How does a binder grip a surface crowded with positive charge? The target here was a ProQ/FINO family protein from the Rhizobium/Agrobacterium group, possibly just one domain of it. Its helices and loops presented many arginines and lysines, whose long, flexible side chains offer both charged tips and hydrocarbon stems, with a few aromatic and aliphatic residues among them.

The target sequence was: MRTLRNSRKFKIYKQARRELTTRFPSAFPRSGKRPALKVGILEDIRSAGELRISMTSCRRFLSIWTRSTAYLVNMTAGKPRVGLDGCQAGCVSDGHHREARATLTRRKSAKGKAAHLIEDFNS

The starting binder, a nanobody, was: EVQLVESGGGLVQPGGSLRLSCAASGFTISNDIMAWFRQAPGKEREFVAESISDDFIRYGASVVGRFTMSRDDSKNTVYLQMNSLRAEDTAVYYCAANLAASDTDVYDYWGQGTLVTVSS

Here is the predicted structure of the unmutated complex.
């Protein structure tokens, strides 16, 4: 009774994280900083093949991973984007940098005001 | 050592509101799956809410529209705002965590719980 499991949506995220961090640890490290990712990296994942999870699950993983505070902090750090192998694969545009900073600022200031920015998911 | 400590429980009248807090120590919650569960006497624990980030929060059907979960990463704390409380919301409320570093999909870390009683 002490141990309970994530909802299906978050279970799917954790399953995808486990597989992608195992297959592509340079792009999806299990700990430490989350590097800015190549634009179009989802197609690279598709092309790599041999995954136990669906591309829908990979897309959901990326949407959660890239909205995390840990990822957004790295988007503002002036580092290049990386591909699945960890090699440099483009730059964070000024627009993406600015958007990440704005989101981080909103989260920092939102602790008593902007709770309406929190989205409910249908089950 | 990972610790979760709930607070804010108490006695409240039907239709009232309470805000629960869960302070985390021994880890940083920013990328973890955090959750609220509740357990009424004689019943199994019931899912209330879970969040993996500020943007992704899921609610149990019995509380959606009335309860709001939020996170304050700077204070390493999660909250549960409970509005329009009903007698059926009477339970011990638990904070739970599934750490980002964990290879499992289970909530391994639990607080001791805080009692919420909704009664006239």
């Amino acid at each position: 009774m002490r141990t309970l499991r994530n909802s299906r949506k978050f279970k799917i995220y954790k399953q995808a994280r486990r597989e992608l961090t195992t297959r592509f640890p340079s792009a999806f490290p299990r700990s430490g900083k989350r590097p800015a990712l190549k634009v179009g990296i989802l197609e690279d994942i598709r092309s790599a093949g041999e995954l136990r999870i669906s591309m829908t699950s990979c897309r959901r993983f990326l949407s959660i991973w890239t909205r995390s505070t840990a990822y957004l902090v790295n988007m503002t750090a002036g580092k290049p984007r990386v591909g699945l192998d960890g090699c440099q694969a483009g730059c964070v545009s000024d627009g993406h940098h600015r958007e990440a900073r704005a989101t981080l600022t909103r989260r920092k200031s939102a602790k008593g005001k902007a709770a309406h920015l929190i989205e409910d998911f249908n089950s | 050592e990972v610790q979760l400590v709930e607070s804010g429980g108490g006695l409240v009248q039907p239709g009232g509101s309470l805000r629960l807090s869960c302070a985390a120590s021994g880890f940083t919650i920013s990328n973890d799956i955090m959750a609220w569960f509740r357990q009424a006497p004689g019943k199994e624990r019931e899912f209330v809410a879970e969040s993996i980030s500020d943007d992704f929060i899921r609610y149990g059907a019995s509380v959606v529209g009335r309860f709001t979960m939020s996170r304050d990463d700077s204070k390493n704390t999660v909250y549960l705002q409970m509005n329009s409380l009903r007698a059926e919301d009477t339970a011990v409320y638990y904070c739970a965590a599934n750490l980002a570093a964990s290879d499992t999909d289970v909530y391994d870390y639990w607080g001791q719980g805080t009692l919420v009683t909704v009664s006239s």

All structures and effects on binding were computed, and none was tested by experiment. Residues are numbered sequentially along each chain, without an antibody numbering scheme. The starting design had no reliable pose on the target, and each mutant was built from, and compared with, the best design so far.

The first mutant changed asparagine 31 to serine in CDR1 and aspartate 54 to glutamate in CDR2, and predicted affinity decreased. Neither parent nor mutant settled convincingly on the target, so contacts offered no explanation.

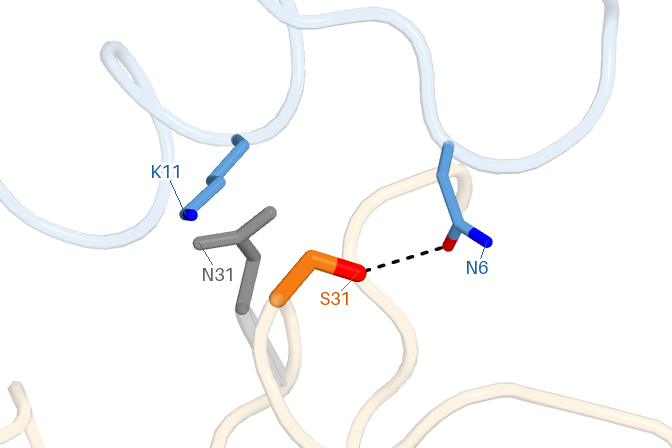
Asparagine 31 to serine near target Asn6 and Lys11, with the old binder laid onto the new pose, the old side chain gray, the new one orange and target residues blue. Dashes in these pictures mark polar contacts in a single prediction; some don't hold up in repeat predictions, and the text doesn't count them.

Pairing asparagine 31 to serine with threonine 104 to serine, in CDR3, was predicted to be beneficial. A defined pose emerged. Binder Ser31 hydrogen-bonded through its backbone to target Arg17, and also bonded to the backbone of target Arg30, while the backbone of binder Ser104 bonded to target Lys14. Small side chains may have let the loops approach closely, though neither substitution was tested alone. Both were carried forward.

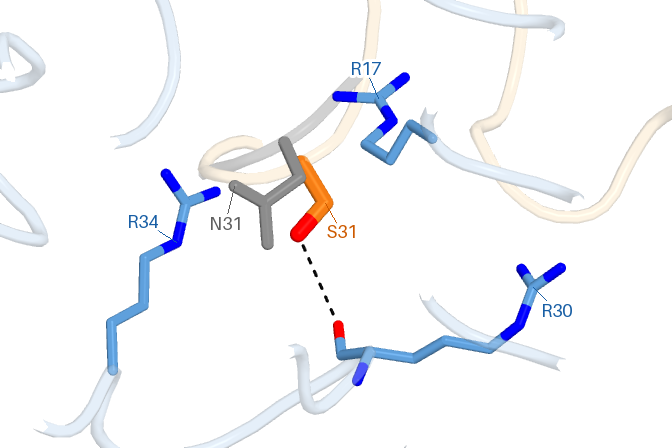
Asparagine 31 to serine with target Arg17, Arg30 and Arg34, the old binder laid onto the new pose.

With isoleucine 52 to phenylalanine in CDR2 and alanine 100 to glutamate in CDR3, predicted affinity decreased sharply. Binder Ile52 had packed against target Phe10 and Tyr13, and Ala100 had only grazed target Lys14 and Arg17. The mutant had no dependable pose. Either larger side chain might have crowded the interface, even with glutamate offering a complementary charge.

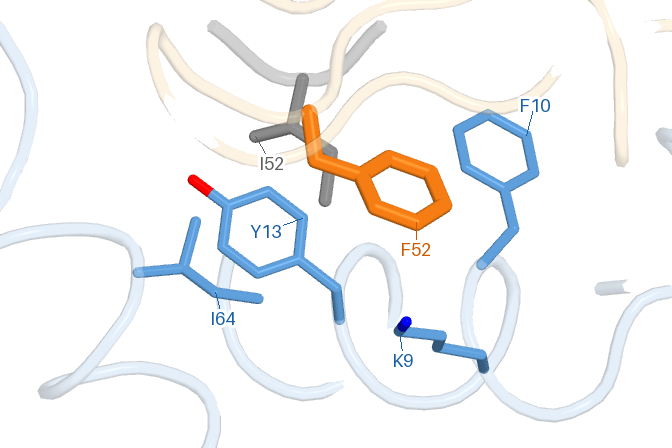
Isoleucine 52 to phenylalanine with target Lys9, Phe10, Tyr13 and Ile64.

Changing aspartate 105 to lysine in CDR3 was predicted to be deleterious. The aspartate had formed salt bridges with target Arg5 and Lys11, and a backbone-to-backbone hydrogen bond with target Asn6. Lysine presumably turned attraction into repulsion, and the pose became uncertain.

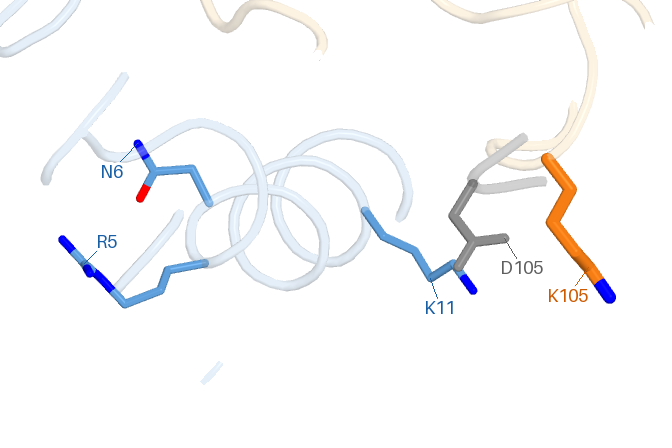
Aspartate 105 to lysine with target Arg5, Asn6 and Lys11.

Predicted affinity also decreased for serine 104 to glutamate together with aspartate 105 to proline. The backbone bond to target Lys14 and the salt bridges to target Arg5 and Lys11 gave way to an unresolved interface. Proline lacks both a charge and a backbone NH, and an acid next door apparently could not compensate, though it may have done harm itself.

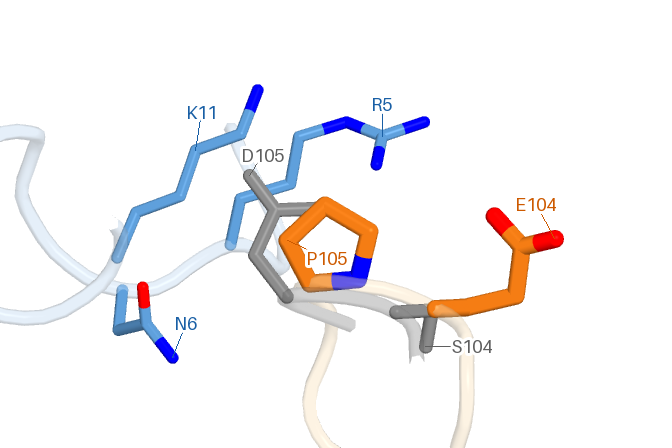
Aspartate 105 to proline and serine 104 to glutamate with target Arg5, Asn6 and Lys11, the mutant laid onto the earlier pose.

Next came alanine 101 to tryptophan in CDR3, which increased predicted affinity. Alanine had made a backbone hydrogen bond to target Arg18, whereas tryptophan lay against target Arg17, Thr21 and Arg30. A broad aromatic ring suits arginine, since it can cover the stem or stack with the flat charged group. Elsewhere, binder Glu50 gained contact with target Ser7, and binder Asp54 gained packing and a salt bridge with target Arg107. This became the best design so far.

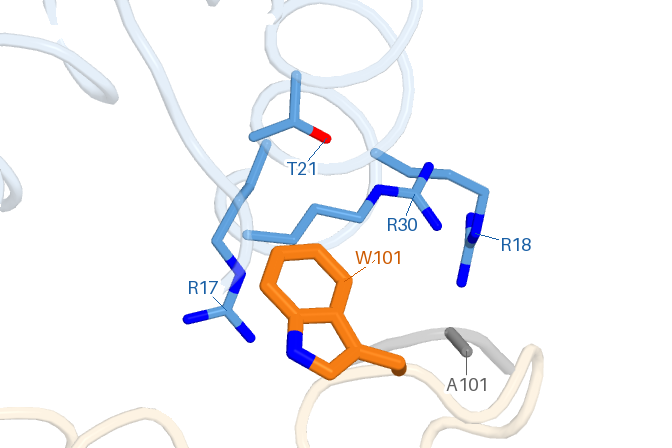
Alanine 101 to tryptophan with target Arg17, Arg18, Thr21 and Arg30.

Two CDR2 substitutions, aspartate 54 to glutamate and arginine 58 to aspartate, were together predicted to be strongly deleterious. Binder Asp54 had hydrogen-bonded to target Thr69 and paired with target Arg107, while binder Arg58 had rested on target Ser7. No reliable pose remained. The binder had become more negative, which suggested that local fit mattered more than overall charge.

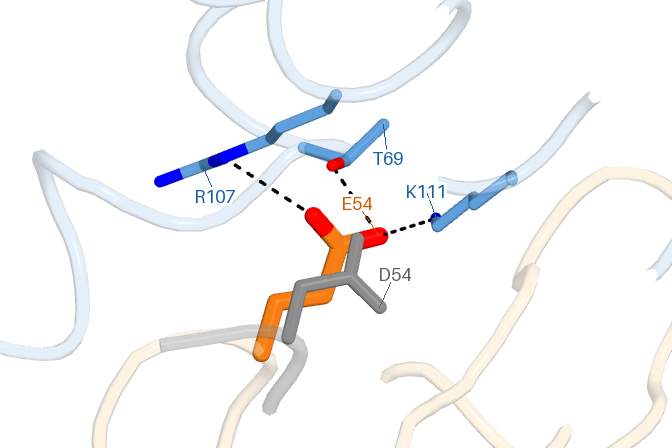
Aspartate 54 to glutamate with target Thr69, Arg107 and Lys111.

A large decrease in predicted affinity followed isoleucine 33 to proline in CDR1 plus asparagine 98 to aspartate in CDR3. Binder Ile33 had packed on target Asn6, Phe10 and Lys14, and binder Asn98 had hydrogen-bonded to Asn6 and Lys14. The mutant could not be placed with confidence. Proline may have distorted the loop, and aspartate lacks the amide's ability to donate hydrogen bonds.

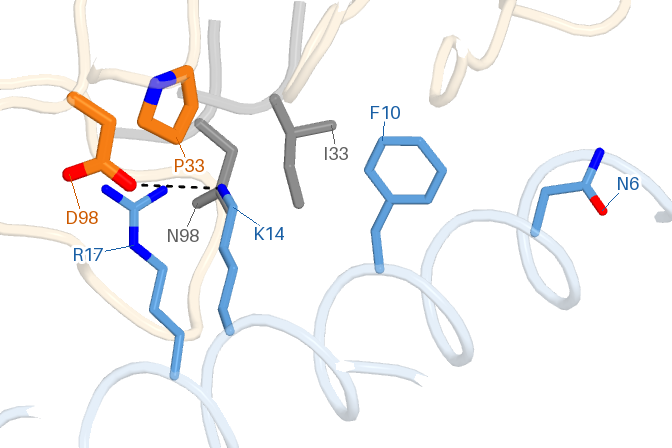
Isoleucine 33 to proline and asparagine 98 to aspartate with target Asn6, Phe10, Lys14 and Arg17.

Combining isoleucine 52 to leucine with asparagine 98 to aspartate likewise decreased predicted affinity steeply. The pose was again unclear, leaving neither the packing on target Phe10 and Tyr13 nor the bonds to target Asn6 and Lys14 established. Aspartate 98 was a suspect common to this mutant and the previous one, but leucine's different branching could also have mattered.

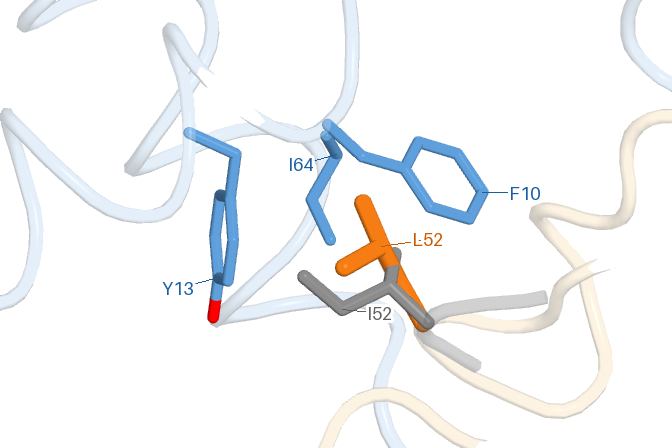
Isoleucine 52 to leucine with target Phe10, Tyr13 and Ile64.

On its own, valine 106 to glutamate in CDR3 was predicted to be highly deleterious. Valine had packed against target Thr3 and Arg5, and with glutamate the binder lost its defined position. This contact probably depended on a compact nonpolar surface, despite the neighboring arginine's charge.

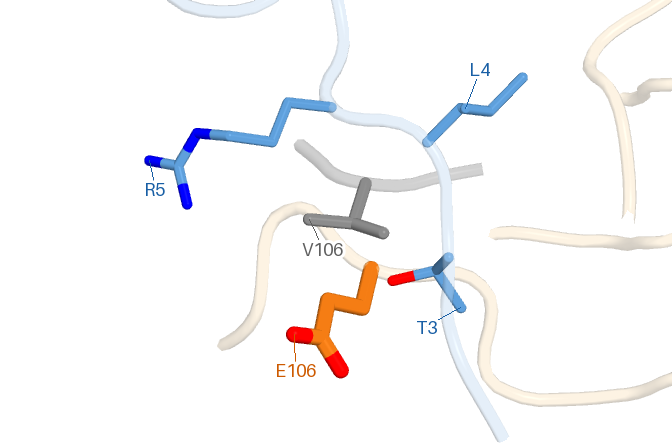
Valine 106 to glutamate with target Thr3, Leu4 and Arg5.

For aspartate 32 to leucine in CDR1, predicted affinity increased greatly. Neither side chain touched the target consistently, but the surroundings shifted. The backbone of binder Ser30 gained hydrogen bonds to target Arg17 and Arg34. Binder Ser31 gave up its bond to Arg17 and regained one to the backbone of target Arg30, while binder Ile33 and Glu50 lost their packing on target Asn6. Leucine may have favored a better loop shape, although the contacts alone did not explain so large a gain. The substitution was kept.

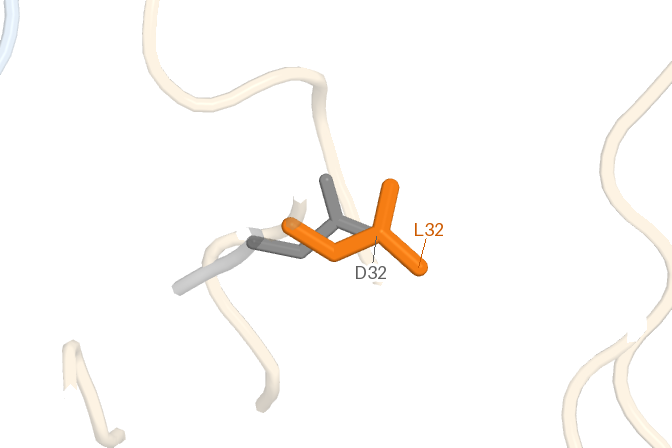
Aspartate 32 to leucine, with no target residue close enough to be drawn.

Tyrosine 59 to tryptophan in CDR2, alongside alanine 100 to tyrosine, decreased predicted affinity markedly. Binder Tyr59 had made no lasting target contact, while Ala100 had sat against target Arg17. The mutant adopted no convincing pose. As with the earlier glutamate, position 100 may have lacked room, but both mutants carried a second substitution.

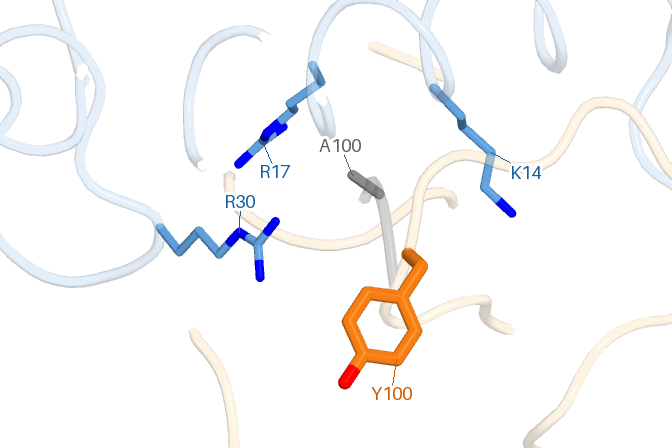
Alanine 100 to tyrosine with target Lys14, Arg17 and Arg30, the mutant laid onto the earlier pose.

The single substitution isoleucine 52 to glycine was predicted to be severely deleterious. Isoleucine had nestled among target Phe10, Tyr13 and Ile64, and without it the pose was unreliable. Glycine likely left this hydrophobic patch unfilled and loosened the loop. Together with the phenylalanine and leucine mutants, this hinted that shape mattered as well as hydrophobicity.

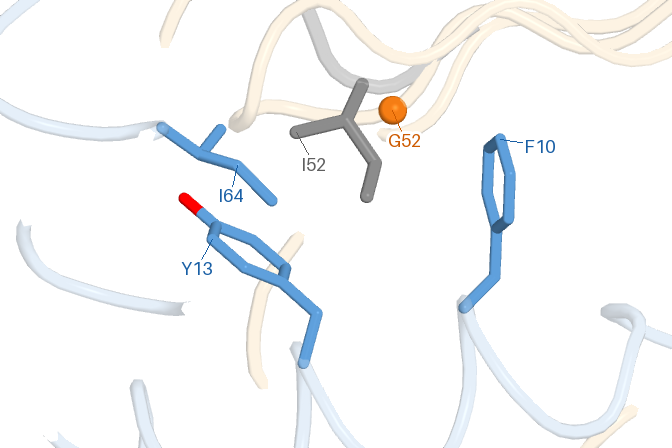
Isoleucine 52 to glycine with target Phe10, Tyr13 and Ile64, the mutant laid onto the earlier pose.

When serine 31 to asparagine was combined with tryptophan 101 to glutamate, predicted affinity decreased substantially. Binder Ser31 had bonded to the backbone of target Arg30, and Trp101 now had target Arg18 and Arg30 as packing partners. The mutant yielded no firm pose. Glutamate may have been a poor replacement for the ring's broad surface, though the restored asparagine could have contributed.

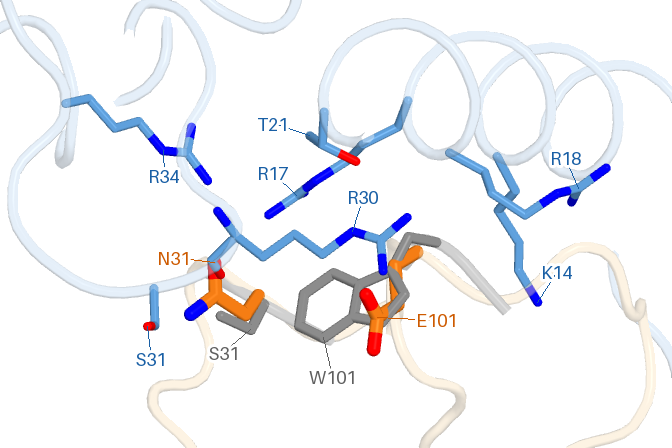
Tryptophan 101 to glutamate and serine 31 to asparagine with target Arg17, Arg18, Thr21 and Arg30, the mutant laid onto the earlier pose.

Aspartate 54 to tryptophan brought a large decrease in predicted affinity. Aspartate had hydrogen-bonded to both the side chain and backbone of target Thr69 and formed a salt bridge with target Arg107. The mutant bound in a different modeled pose, with tryptophan against target His96 and Glu99 and its backbone bonded to His96. The original pocket seemed to need a short acid, a reading consistent with both glutamate 54 mutants.

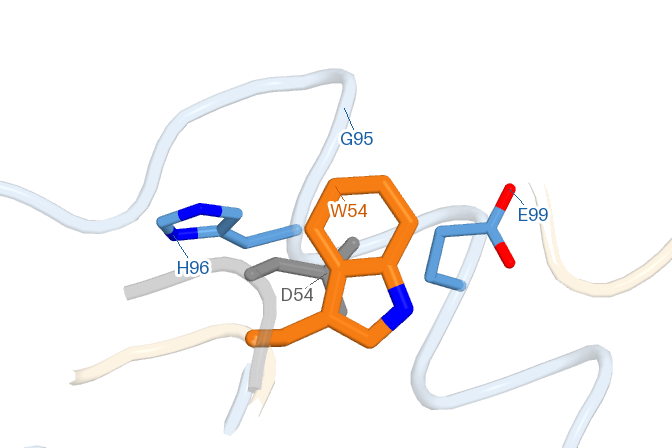
Aspartate 54 to tryptophan with target Gly95, His96 and Glu99, the old binder laid onto the new pose.

Changing serine 51 to phenylalanine in CDR2 was predicted to be very deleterious. Serine had merely brushed target Phe10, and the mutant had no well-defined pose. So slight a contact explained little, but the bulky ring may have displaced the neighboring binder residues Glu50 and Ile52.

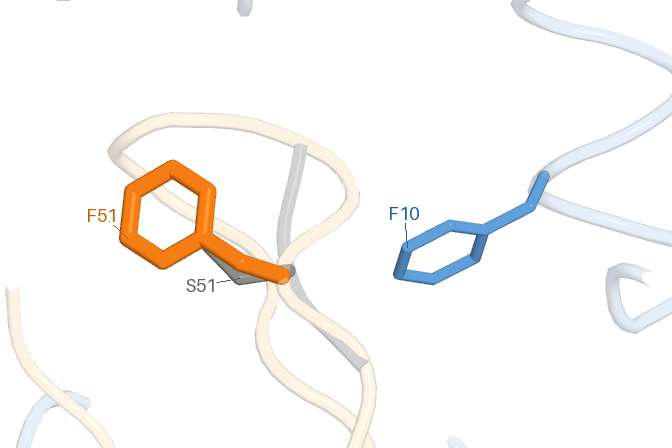
Serine 51 to phenylalanine with target Phe10, the mutant laid onto the earlier pose.

The best design overall carried asparagine 31 to serine, aspartate 32 to leucine, alanine 101 to tryptophan and threonine 104 to serine. Its interface was confidently modeled, and its predicted affinity was far higher than that of the starting nanobody.

Its sequence was: EVQLVESGGGLVQPGGSLRLSCAASGFTISSLIMAWFRQAPGKEREFVAESISDDFIRYGASVVGRFTMSRDDSKNTVYLQMNSLRAEDTAVYYCAANLAWSDSDVYDYWGQGTLVTVSS

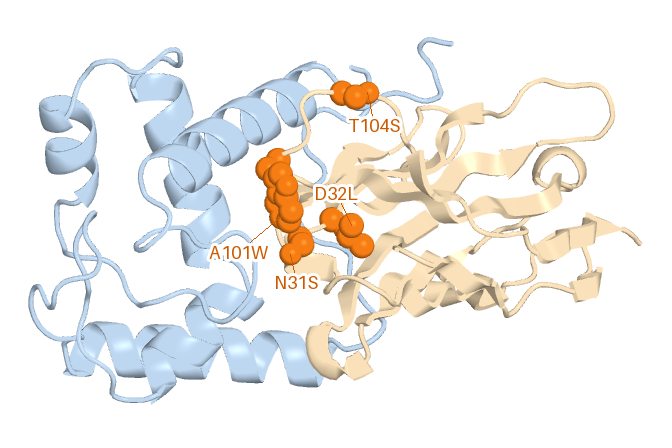
The whole final complex, with the target pale blue, the binder pale orange and side chains that differ from the start shown as orange spheres.

So what did this target want? The predictions favored hydrophobic cover for target Phe10, Tyr13 and Ile64, centered on binder Ile52 and supported by Ile33 and Phe56. They favored an aromatic ring at binder position 101 against the arginines, and nonpolar Val106 against target Arg5. Acids belonged where they met specific partners: binder Asp54 with target Thr69 and Arg107, and binder Asp105 with target Arg5. Binder Asp55 and Asp103 added salt bridges in the model but were never varied.

Around these anchors, the favored design kept the amide of binder Asn98 for target Asn6 and Lys14, small residues at 31, 51, 100 and 104, and leucine at 32, away from direct contact. The predictions argued against bulk at 51 or 54, stripping the side chain from 52, and reversing the charge at 105. They also argued against adding acids simply because the target was basic, since every mutant that introduced a new one decreased predicted affinity.